Client: A tyrosine on one of the target's strands stands out, with a binder helix lying against it. The target is a jacalin-type lectin domain-containing protein from Aspergillus, and the binder is an 86-residue minibinder.

Target sequence: MSKESNTWEPIGNTIVNYAINKTSEPVIGFLLRNDDNCVTKVTAYVGRYEPTGVDILYGIELTYKDGKRSIRVGTRGESSKSLSLGHGEKISHMVIRATDRVDGLEVKTNRDQHSTVGGSGGEHHEQNTGNGLLLGFHGTYKYGQLWSMGGIFQRSSEDISEDDV

Starting binder: MFKISPYEVEIEIKVKTEEDIDKFQDAVMKFIDKNQNSVKFFQLPYYESDDGSYYEVYAYIRFRDKIKSKVIDDIEDLVKELKKLQ

Co-folded model of the target and the binder:
């Protein structure tokens, strides 16, 4: 496959949330995705951001079905927090908090899991979670920081349904 | 495997421990940070083998322009560091 194609472009039945960053400077793109496989664990790497003394996200690692495939962006920070998704468990709500960088991530599931990680900073970016099955994230990276991030979710078949005749 | 193309570096090695995965990824991220203005995109997947005896660790790095000699020097340094993990 040619590497000139944008590997984070929507493919088929997916929803790709915008990864907003207001800088005009060149930034590095990243993609955390393993084909159309659903994520079974999200690990966030957290650490103190020295200029402000508050916690932010320094890295994200996604683990896929069977626990044997993973992909990471960023660095390991000072600590980590993980959210595991059981078979059939769906994400009902996700917010990425980011202004100049990615500060935090909030996730709620249909099995009453609620995980919030990172610091209190950043504007709230509500994600379209599609049918609730997370496929990955994409975003931008610069100088040890996640600058922006957006979730990639499986689209509901109802979202692309044919007209009933 | 270490493959350098005009706009891309592809690296795949096998390592025995999760600690080695971390060392691999830390070295790659250090290279990316040093070459911030030249790098356009990257991915760092890894896979555990079926019997759990090793991991396959990958780096895919695409550059904004044809790779210049200064960047090649940094790639060579990265390759030397990563070969220590095999």
């Amino acid at each position: 496959m040619s590497k000139e194609s944008n590997t984070w472009e929507p493919i088929g039945n997916t929803i790709v949330n915008y990864a907003i960053n207001k800088t005009s400077e060149p930034v590095i793109g990243f993609l955390l995705r393993n084909d159309d496989n659903c994520v079974t664990k999200v690990t966030a790497y957290v650490g103190r951001y020295e200029p402000t003394g508050v916690d932010i996200l320094y890295g994200i690692e996604l683990t896929y079905k069977d626990g044997k495939r993973s992909i990471r962006v960023g660095t390991r920070g000072e600590s980590s927090k993980s959210l595991s998704l059981g078979h059939g468990e769906k994400i009902s709500h996700m917010v990425i908090r980011a202004t100049d960088r990615v500060d935090g991530l909030e996730v709620k599931t249909n099995r009453d899991q609620h995980s919030t990680v990172g610091g209190s900073g950043g504007e709230h970016h509500e994600q379209n979670t599609g049918n609730g099955l997370l496929l990955g994230f994409h975003g931008t990276y610069k100088y040890g920081q996640l600058w922006s991030m957006g979730g990639i979710f499986q689209r509901s078949s109802e979202d692309i349904s044919e007209d009933d005749v | 495997m270490f493959k350098i193309s005009p706009y891309e570096v592809e690296i795949e090695i096998k390592v025995k421990t999760e600690e080695d995965i971390d060392k691999f990824q830390d070295a790659v991220m250090k290279f990316i940070d040093k070459n911030q203005n030249s790098v356009k995109f990257f991915q760092l997947p890894y896979y555990e083998s079926d019997d759990g005896s090793y991991y396959e660790v990958y780096a895919y790095i695409r550059f904004r322009d044809k790779i210049k000699s200064k960047v090649i020097d940094d790639i060579e340094d990265l390759v030397k560091e990563l070969k220590k993990l095999q």

Consultant: That is the target's Tyr141. The binder's first helix runs past it and the target's Arg72 and Arg76, while the binder's third strand pairs with target backbone at Gly29, Lys68 and Ser70. Every structure and effect on binding here is computed, not measured. The starting design is our baseline.

Client: What happens with asparagine in place of Met29, tryptophan in place of Asp33, histidine in place of Tyr46 and glutamine in place of Glu48?

Consultant: They are predicted to destabilize the complex greatly, leaving no reliable pose. In the baseline, helix residues Met29 and Asp33 touch the target's Tyr141. On the strand, Tyr46 hydrogen-bonds to the target's Glu61 and Ser70, and Glu48 pairs with its Lys68. Disturbing both regions may be too much.

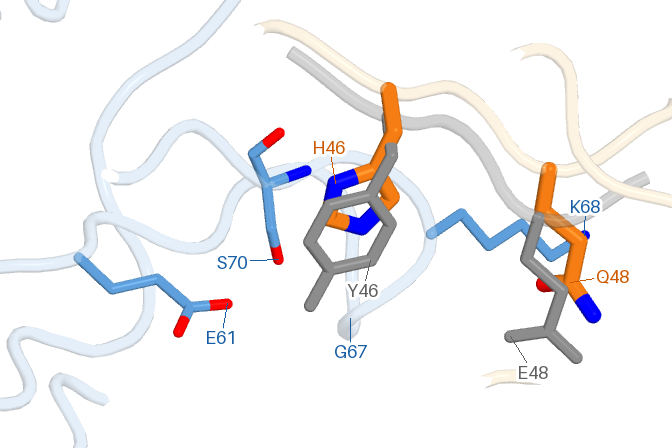
Histidine in place of Tyr46 and glutamine in place of Glu48, with old side chains gray, new ones orange and the target's Glu61, Lys68 and Ser70 blue. Each close-up shows one of several predicted models, with close polar atoms joined by dashes; only those that persist from model to model count as bonds in the text.

Client: And leucine in place of Asp26, methionine in place of Leu44, valine in place of Pro45 and tyrosine in place of Arg62?

Consultant: Expect a much weaker binder, with no dependable placement. Leucine cannot make Asp26's salt bridge to the target's Arg72. Pro45 normally rests on the target's Ile71, Leu44 only grazes that stretch, and Arg62, on the fourth strand, has no consistent contact.

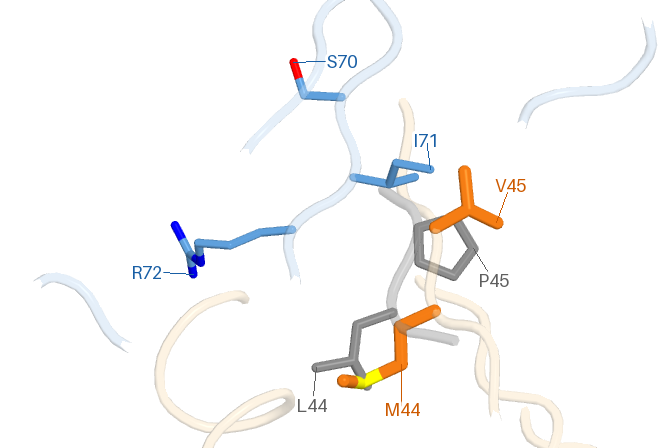
Methionine in place of Leu44 and valine in place of Pro45, near the target's Ser70, Ile71 and Arg72.

Client: What about glutamate in place of Asp22 and glutamine in place of Arg62?

Consultant: The pair is predicted to destabilize the complex severely. Asp22, on the helix, forms salt bridges with the target's Arg72 and Arg76. Glutamate keeps that charge, yet no credible pose emerges. Its extra length may matter, or losing Arg62 may act indirectly.

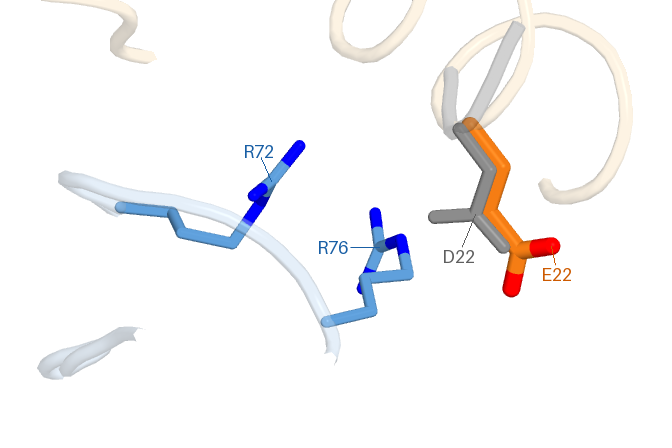
Glutamate in place of Asp22, beside the target's Arg72 and Arg76.

Client: How does lysine in place of Gln25 fare, with tryptophan in place of Arg62?

Consultant: That design is expected to be a far weaker binder, and its position is uncertain. The helix's Gln25 hydrogen-bonds to the target's Arg72, which could repel a lysine. Arg62 changes too, so that remains an inference.

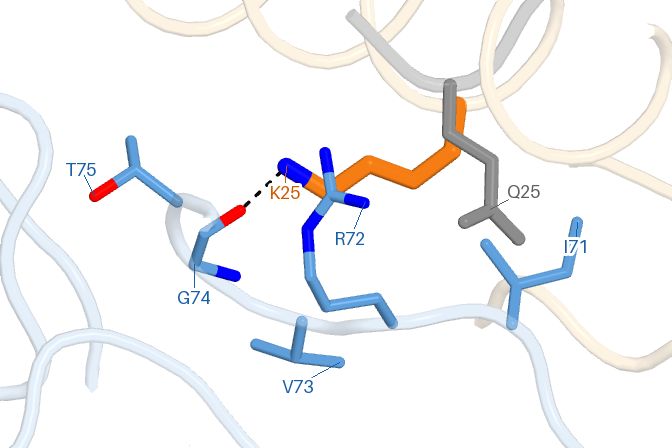
Lysine in place of Gln25, near the target's Ile71, Arg72 and Val73.

Client: Take glycine in place of Asp33, arginine in place of Gln36, glutamate in place of Phe41 and isoleucine in place of Arg62.

Consultant: A large destabilization is predicted, without a trustworthy pose. Phe41, on the pairing strand, covers the target's Trp8, Gly29, Phe30 and Leu31, a largely nonpolar surface ill suited to a charge. Glycine removes Asp33's hydrogen-bonding group, and arginine would bring positive charge where Gln36 meets the target's Lys142.

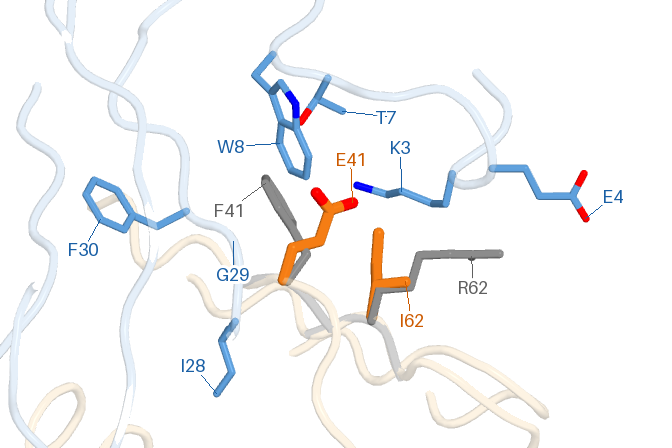
Glutamate in place of Phe41 and isoleucine in place of Arg62, overlaid on the baseline pose near the target's Trp8, Ile28 and Phe30.

Client: Suppose we have lysine in place of Glu10, serine in place of Asp33, valine in place of Phe41 and glutamate in place of Asp50.

Consultant: The expected result is a much weaker binder that finds no clear pose. Valine offers less surface than Phe41's ring, and serine may fall short of the target's Tyr141. Glu10, on the second strand, hardly reaches the target, while loop residue Asp50 bonds to the target's Lys68 through its own backbone.

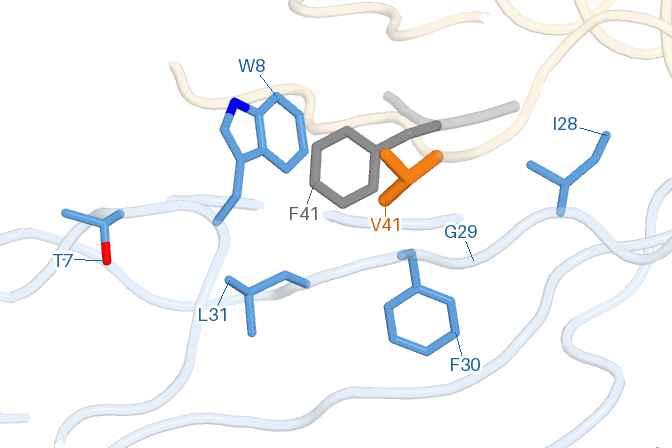
Valine in place of Phe41, beside the target's Trp8, Phe30 and Leu31.

Client: What of alanine in place of Asp33, arginine in place of Leu44, lysine in place of Arg62 and aspartate in place of Arg64?

Consultant: These are predicted to destabilize the complex heavily, and the pose is unresolved. Alanine cannot hydrogen-bond to the target's Tyr141, and the new arginine would sit near its Arg72. Aspartate reverses the charge of loop residue Arg64, which normally bonds to the backbone of the target's Val27.

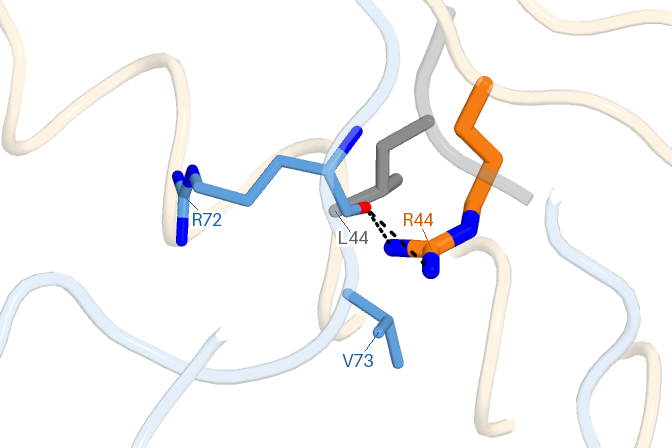
Arginine in place of Leu44, near the target's Arg72 and Val73.

Client: And asparagine in place of Asp22, with alanine in place of Gln43?

Consultant: This is expected to be a weaker binder. Neutral Asn22 loses the salt bridges and all lasting target contact. On the strand, Ala43 gives up glutamine's hydrogen bond to the backbone of the target's Leu31. It touches the target's Trp8 instead, as does the binder's Tyr60, but that apparently does not compensate.

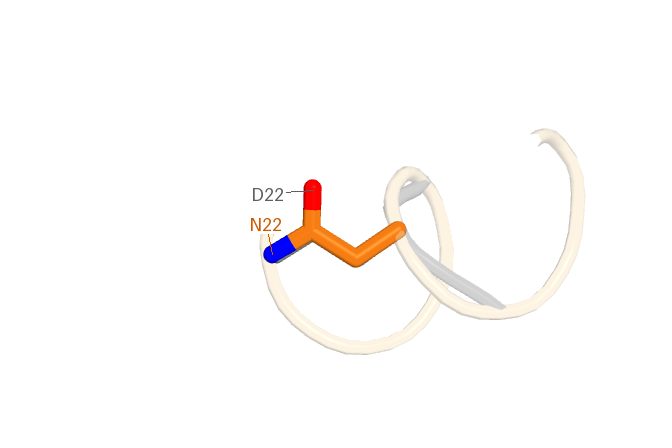
Asparagine in place of Asp22, with the old binder overlaid on the new pose and no target residue near enough to draw.

Client: Along the pairing strand, how about threonine in place of Phe41, valine in place of Phe42, leucine in place of Pro45 and phenylalanine in place of Tyr46?

Consultant: Together they are predicted to destabilize the complex greatly, with no convincing arrangement. Phe42 normally nestles among the target's Ile28, Phe30, Val73 and Tyr141. Shrinking both it and Phe41 probably leaves gaps, while Phe46 lacks the hydroxyl for bonding to the target's Glu61.

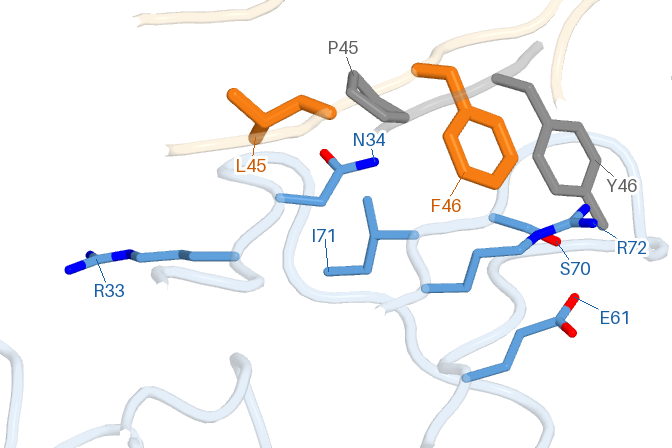
Phenylalanine in place of Tyr46 and leucine in place of Pro45, near the target's Glu61, Ser70 and Ile71.

Client: What does tryptophan in place of Phe42 do, alongside alanine in place of Ser49?

Consultant: It gives what is expected to be a far weaker binder, lacking a settled pose. Loop residue Ser49 only brushes the target's Lys68, so suspicion falls on tryptophan, whose double ring may overfill the pocket.

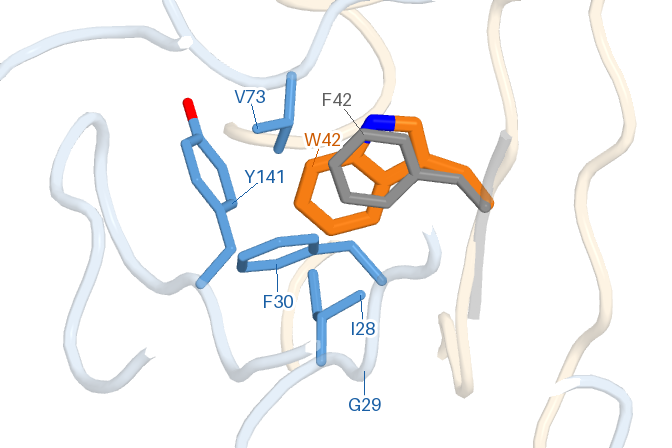
Tryptophan in place of Phe42, overlaid on the baseline pose among the target's Ile28, Phe30, Val73 and Tyr141.

Client: Consider valine in place of Ile32, methionine in place of Phe41 and phenylalanine in place of Tyr47.

Consultant: They are predicted to destabilize the complex. Met41 keeps the target's Trp8 and Gly29 but loses Phe30 and Leu31, suggesting a flat ring covers this surface better. Phe47 still lies against the target's Arg69. On the helix, Val32 touches the target's Ile28 instead of Tyr141, Asp33 and Gln36 lose hydrogen bonds, and Gln25 stops packing against the target's Arg72.

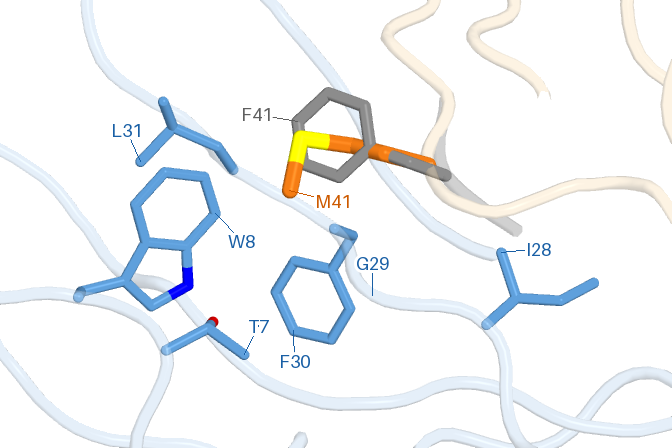
Methionine in place of Phe41, beside the target's Trp8, Gly29, Phe30 and Leu31.

Client: And aspartate in place of Glu10, histidine in place of Phe42, glutamate in place of Asp50 and valine in place of Arg64?

Consultant: A much weaker binder is expected, with no reliable placement. The acidic swaps are conservative. Histidine, however, would put a polar ring in a greasy pocket, and valine's side chain cannot reproduce Arg64's bond to the target's Val27.

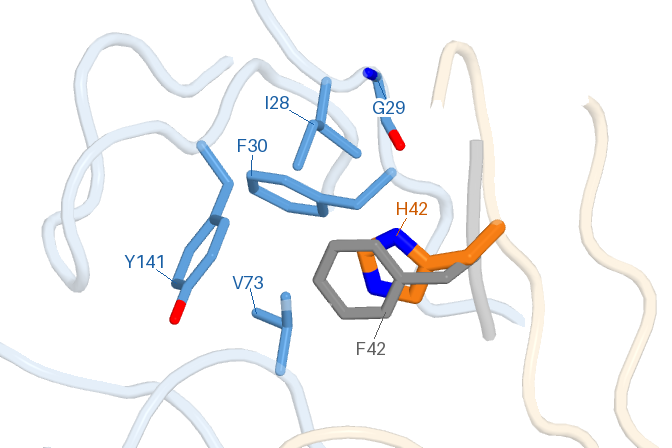
Histidine in place of Phe42, among the target's Ile28, Phe30, Val73 and Tyr141.

Client: What about tyrosine in place of Asp22, isoleucine in place of Asp33 and tyrosine in place of Phe42?

Consultant: The complex is predicted to be strongly destabilized, and the pose is indeterminate. The helix gives up acids that engage the target's arginines and Tyr141, while Tyr42 would add a hydroxyl to a mostly nonpolar space. Their separate effects are unknown.

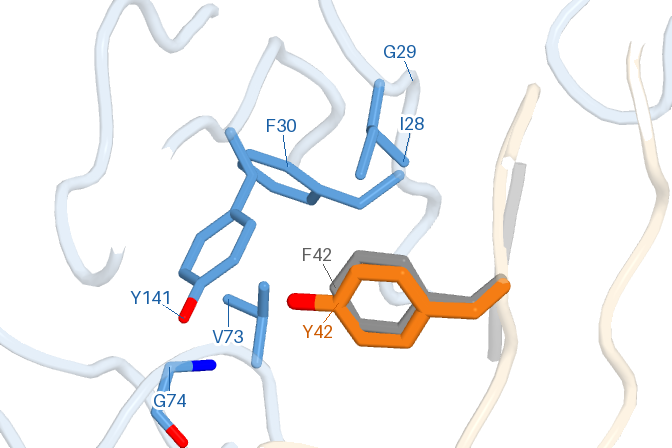
Tyrosine in place of Phe42, overlaid on the baseline pose near the target's Ile28, Phe30, Val73 and Tyr141.

Client: How do methionine in place of Lys40, isoleucine in place of Phe42 and phenylalanine in place of Leu44 fare?

Consultant: They are expected to make a weaker binder. Met40 preserves the backbone pairing with the target's Gly29. Ile42 adds a backbone bond to the target's Leu31 and keeps Ile28 and Phe30, but misses Val73 and Tyr141. Phe44 gains the target's Ile71, while Tyr46 loses its bond to the target's Glu61. The losses seem to outweigh the gains.

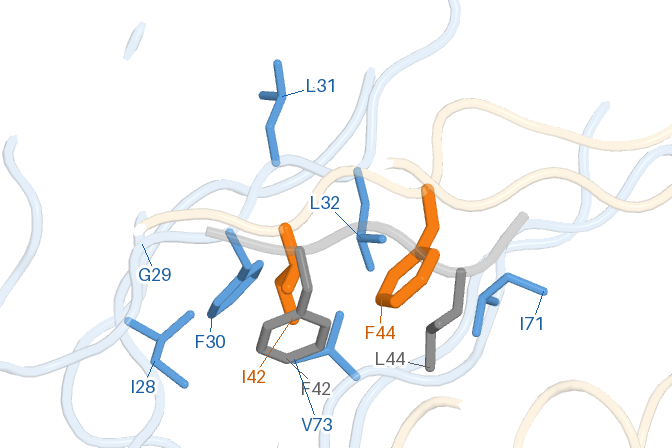
Isoleucine in place of Phe42 and phenylalanine in place of Leu44, near the target's Ile28, Phe30, Leu31 and Ile71.

Client: And threonine in place of Gln36, with leucine in place of Phe42?

Consultant: These are predicted to stabilize the complex, so this design becomes the baseline. Thr36, on the helix, still touches the target's Lys142 and Tyr143, but loses Ile28 and the hydrogen bond to Tyr143. Leu42 retains only its backbone pairing with the target's Gly29. The contacts do not explain the gain.

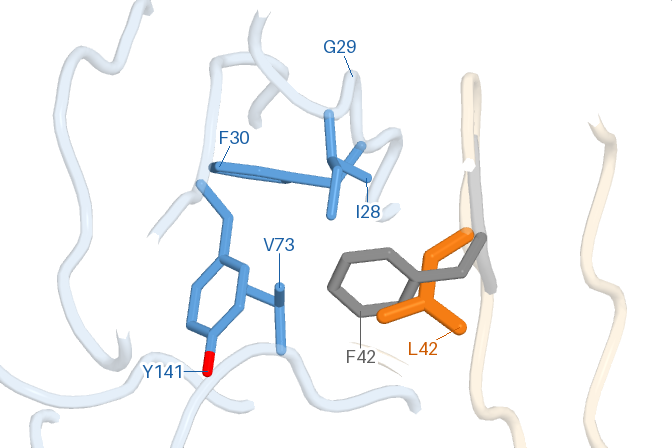
Leucine in place of Phe42, among the target's Ile28, Phe30, Val73 and Tyr141.

Client: From there, what about glycine in place of Leu44, arginine in place of Pro45 and tryptophan in place of Tyr47?

Consultant: Expect a stronger binder, which becomes the baseline. Along the target, position 44's backbone bond moves from Arg72 to Ile71, position 45's packing from Ile71 to Asn34, and position 47's from Arg69 to Lys68. Leu42 gains the target's Ile71 and a backbone bond to Leu31. Removing proline and adding flexible glycine may let the strand reseat. Asp22 loses its salt bridges, while Asp26 gains one with the target's Arg72.

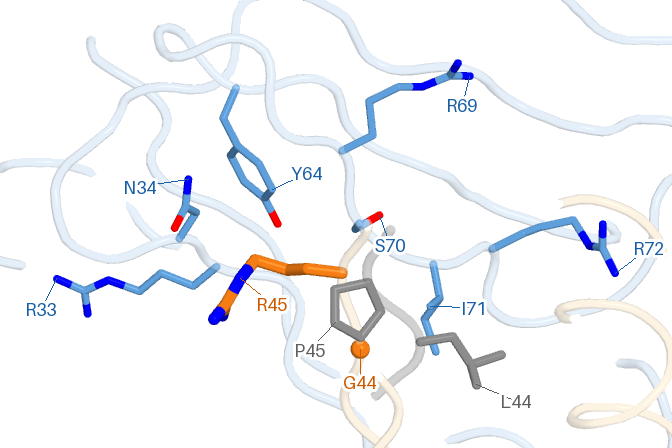
Arginine in place of Pro45 and glycine in place of Leu44, near the target's Asn34, Ile71 and Arg72.

Client: What happens with leucine in place of Lys40, methionine in place of Leu42, histidine in place of Ala59 and lysine in place of Asp73?

Consultant: The mutations are predicted to stabilize the complex and are carried forward. Met42 keeps the backbone bonds and packs against the target's Ile28, Phe30 and Tyr141, perhaps because its flexible chain can follow the pocket. His59, on the fourth strand, reaches the target's Ile71, which position 42 leaves. Gln25 gains contacts with the target's Ile71 and Arg72, and Asp22 regains its Arg76. Leu40 maintains the strand pairing, and Lys73, on the second helix, makes no lasting contact. No single mutation can take the credit.

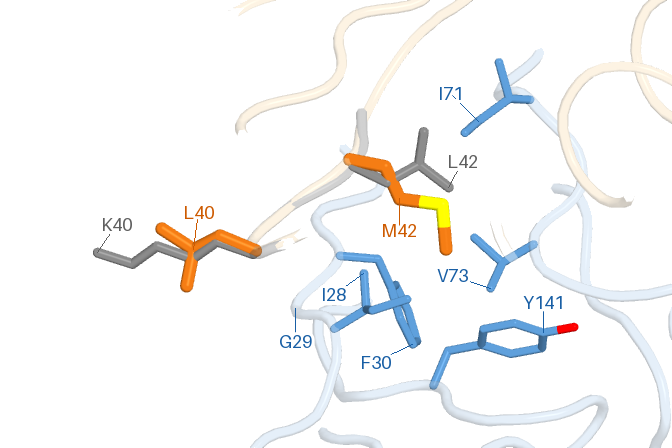
Methionine in place of Leu42 and leucine in place of Lys40, near the target's Ile28, Gly29, Phe30 and Tyr141.

Client: Which design is best overall?

Consultant: That one, which is expected to be a far stronger binder than the start, with a confidently modelled interface. It carries Thr36, Leu40, Met42, Gly44, Arg45, Trp47, His59 and Lys73.

Final binder: MFKISPYEVEIEIKVKTEEDIDKFQDAVMKFIDKNTNSVLFMQGRYWESDDGSYYEVYHYIRFRDKIKSKVIKDIEDLVKELKKLQ

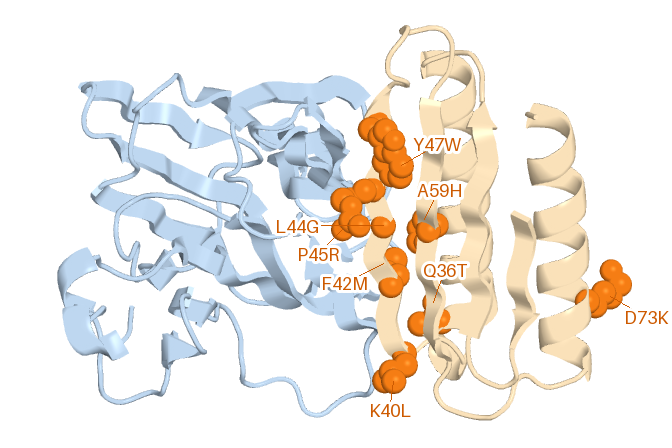
The whole final complex, with the target pale blue, the binder pale orange and side chains that differ from the start as orange spheres.

Client: So what does this target want?

Consultant: The predictions favor a binder strand that pairs with the target's Gly29, Leu31, Arg69 and Ile71. On it, they favor phenylalanine at 41, methionine or leucine at 42, glycine and arginine at 44 and 45, tyrosine at 46 for the target's Glu61, and tryptophan at 47. On the helix, they favor Met29, Ile32 and Asp33 around the target's Tyr141, with Asp22, Gln25 and Asp26 facing its arginines.

They disfavor replacing the binder's Phe41 or Asp33, and putting larger or polar rings, valine or isoleucine at 42. Every design altering the binder's Arg62 also fares badly, although it has no consistent target contact. Since mutations always come in groups, each of these preferences is an inference.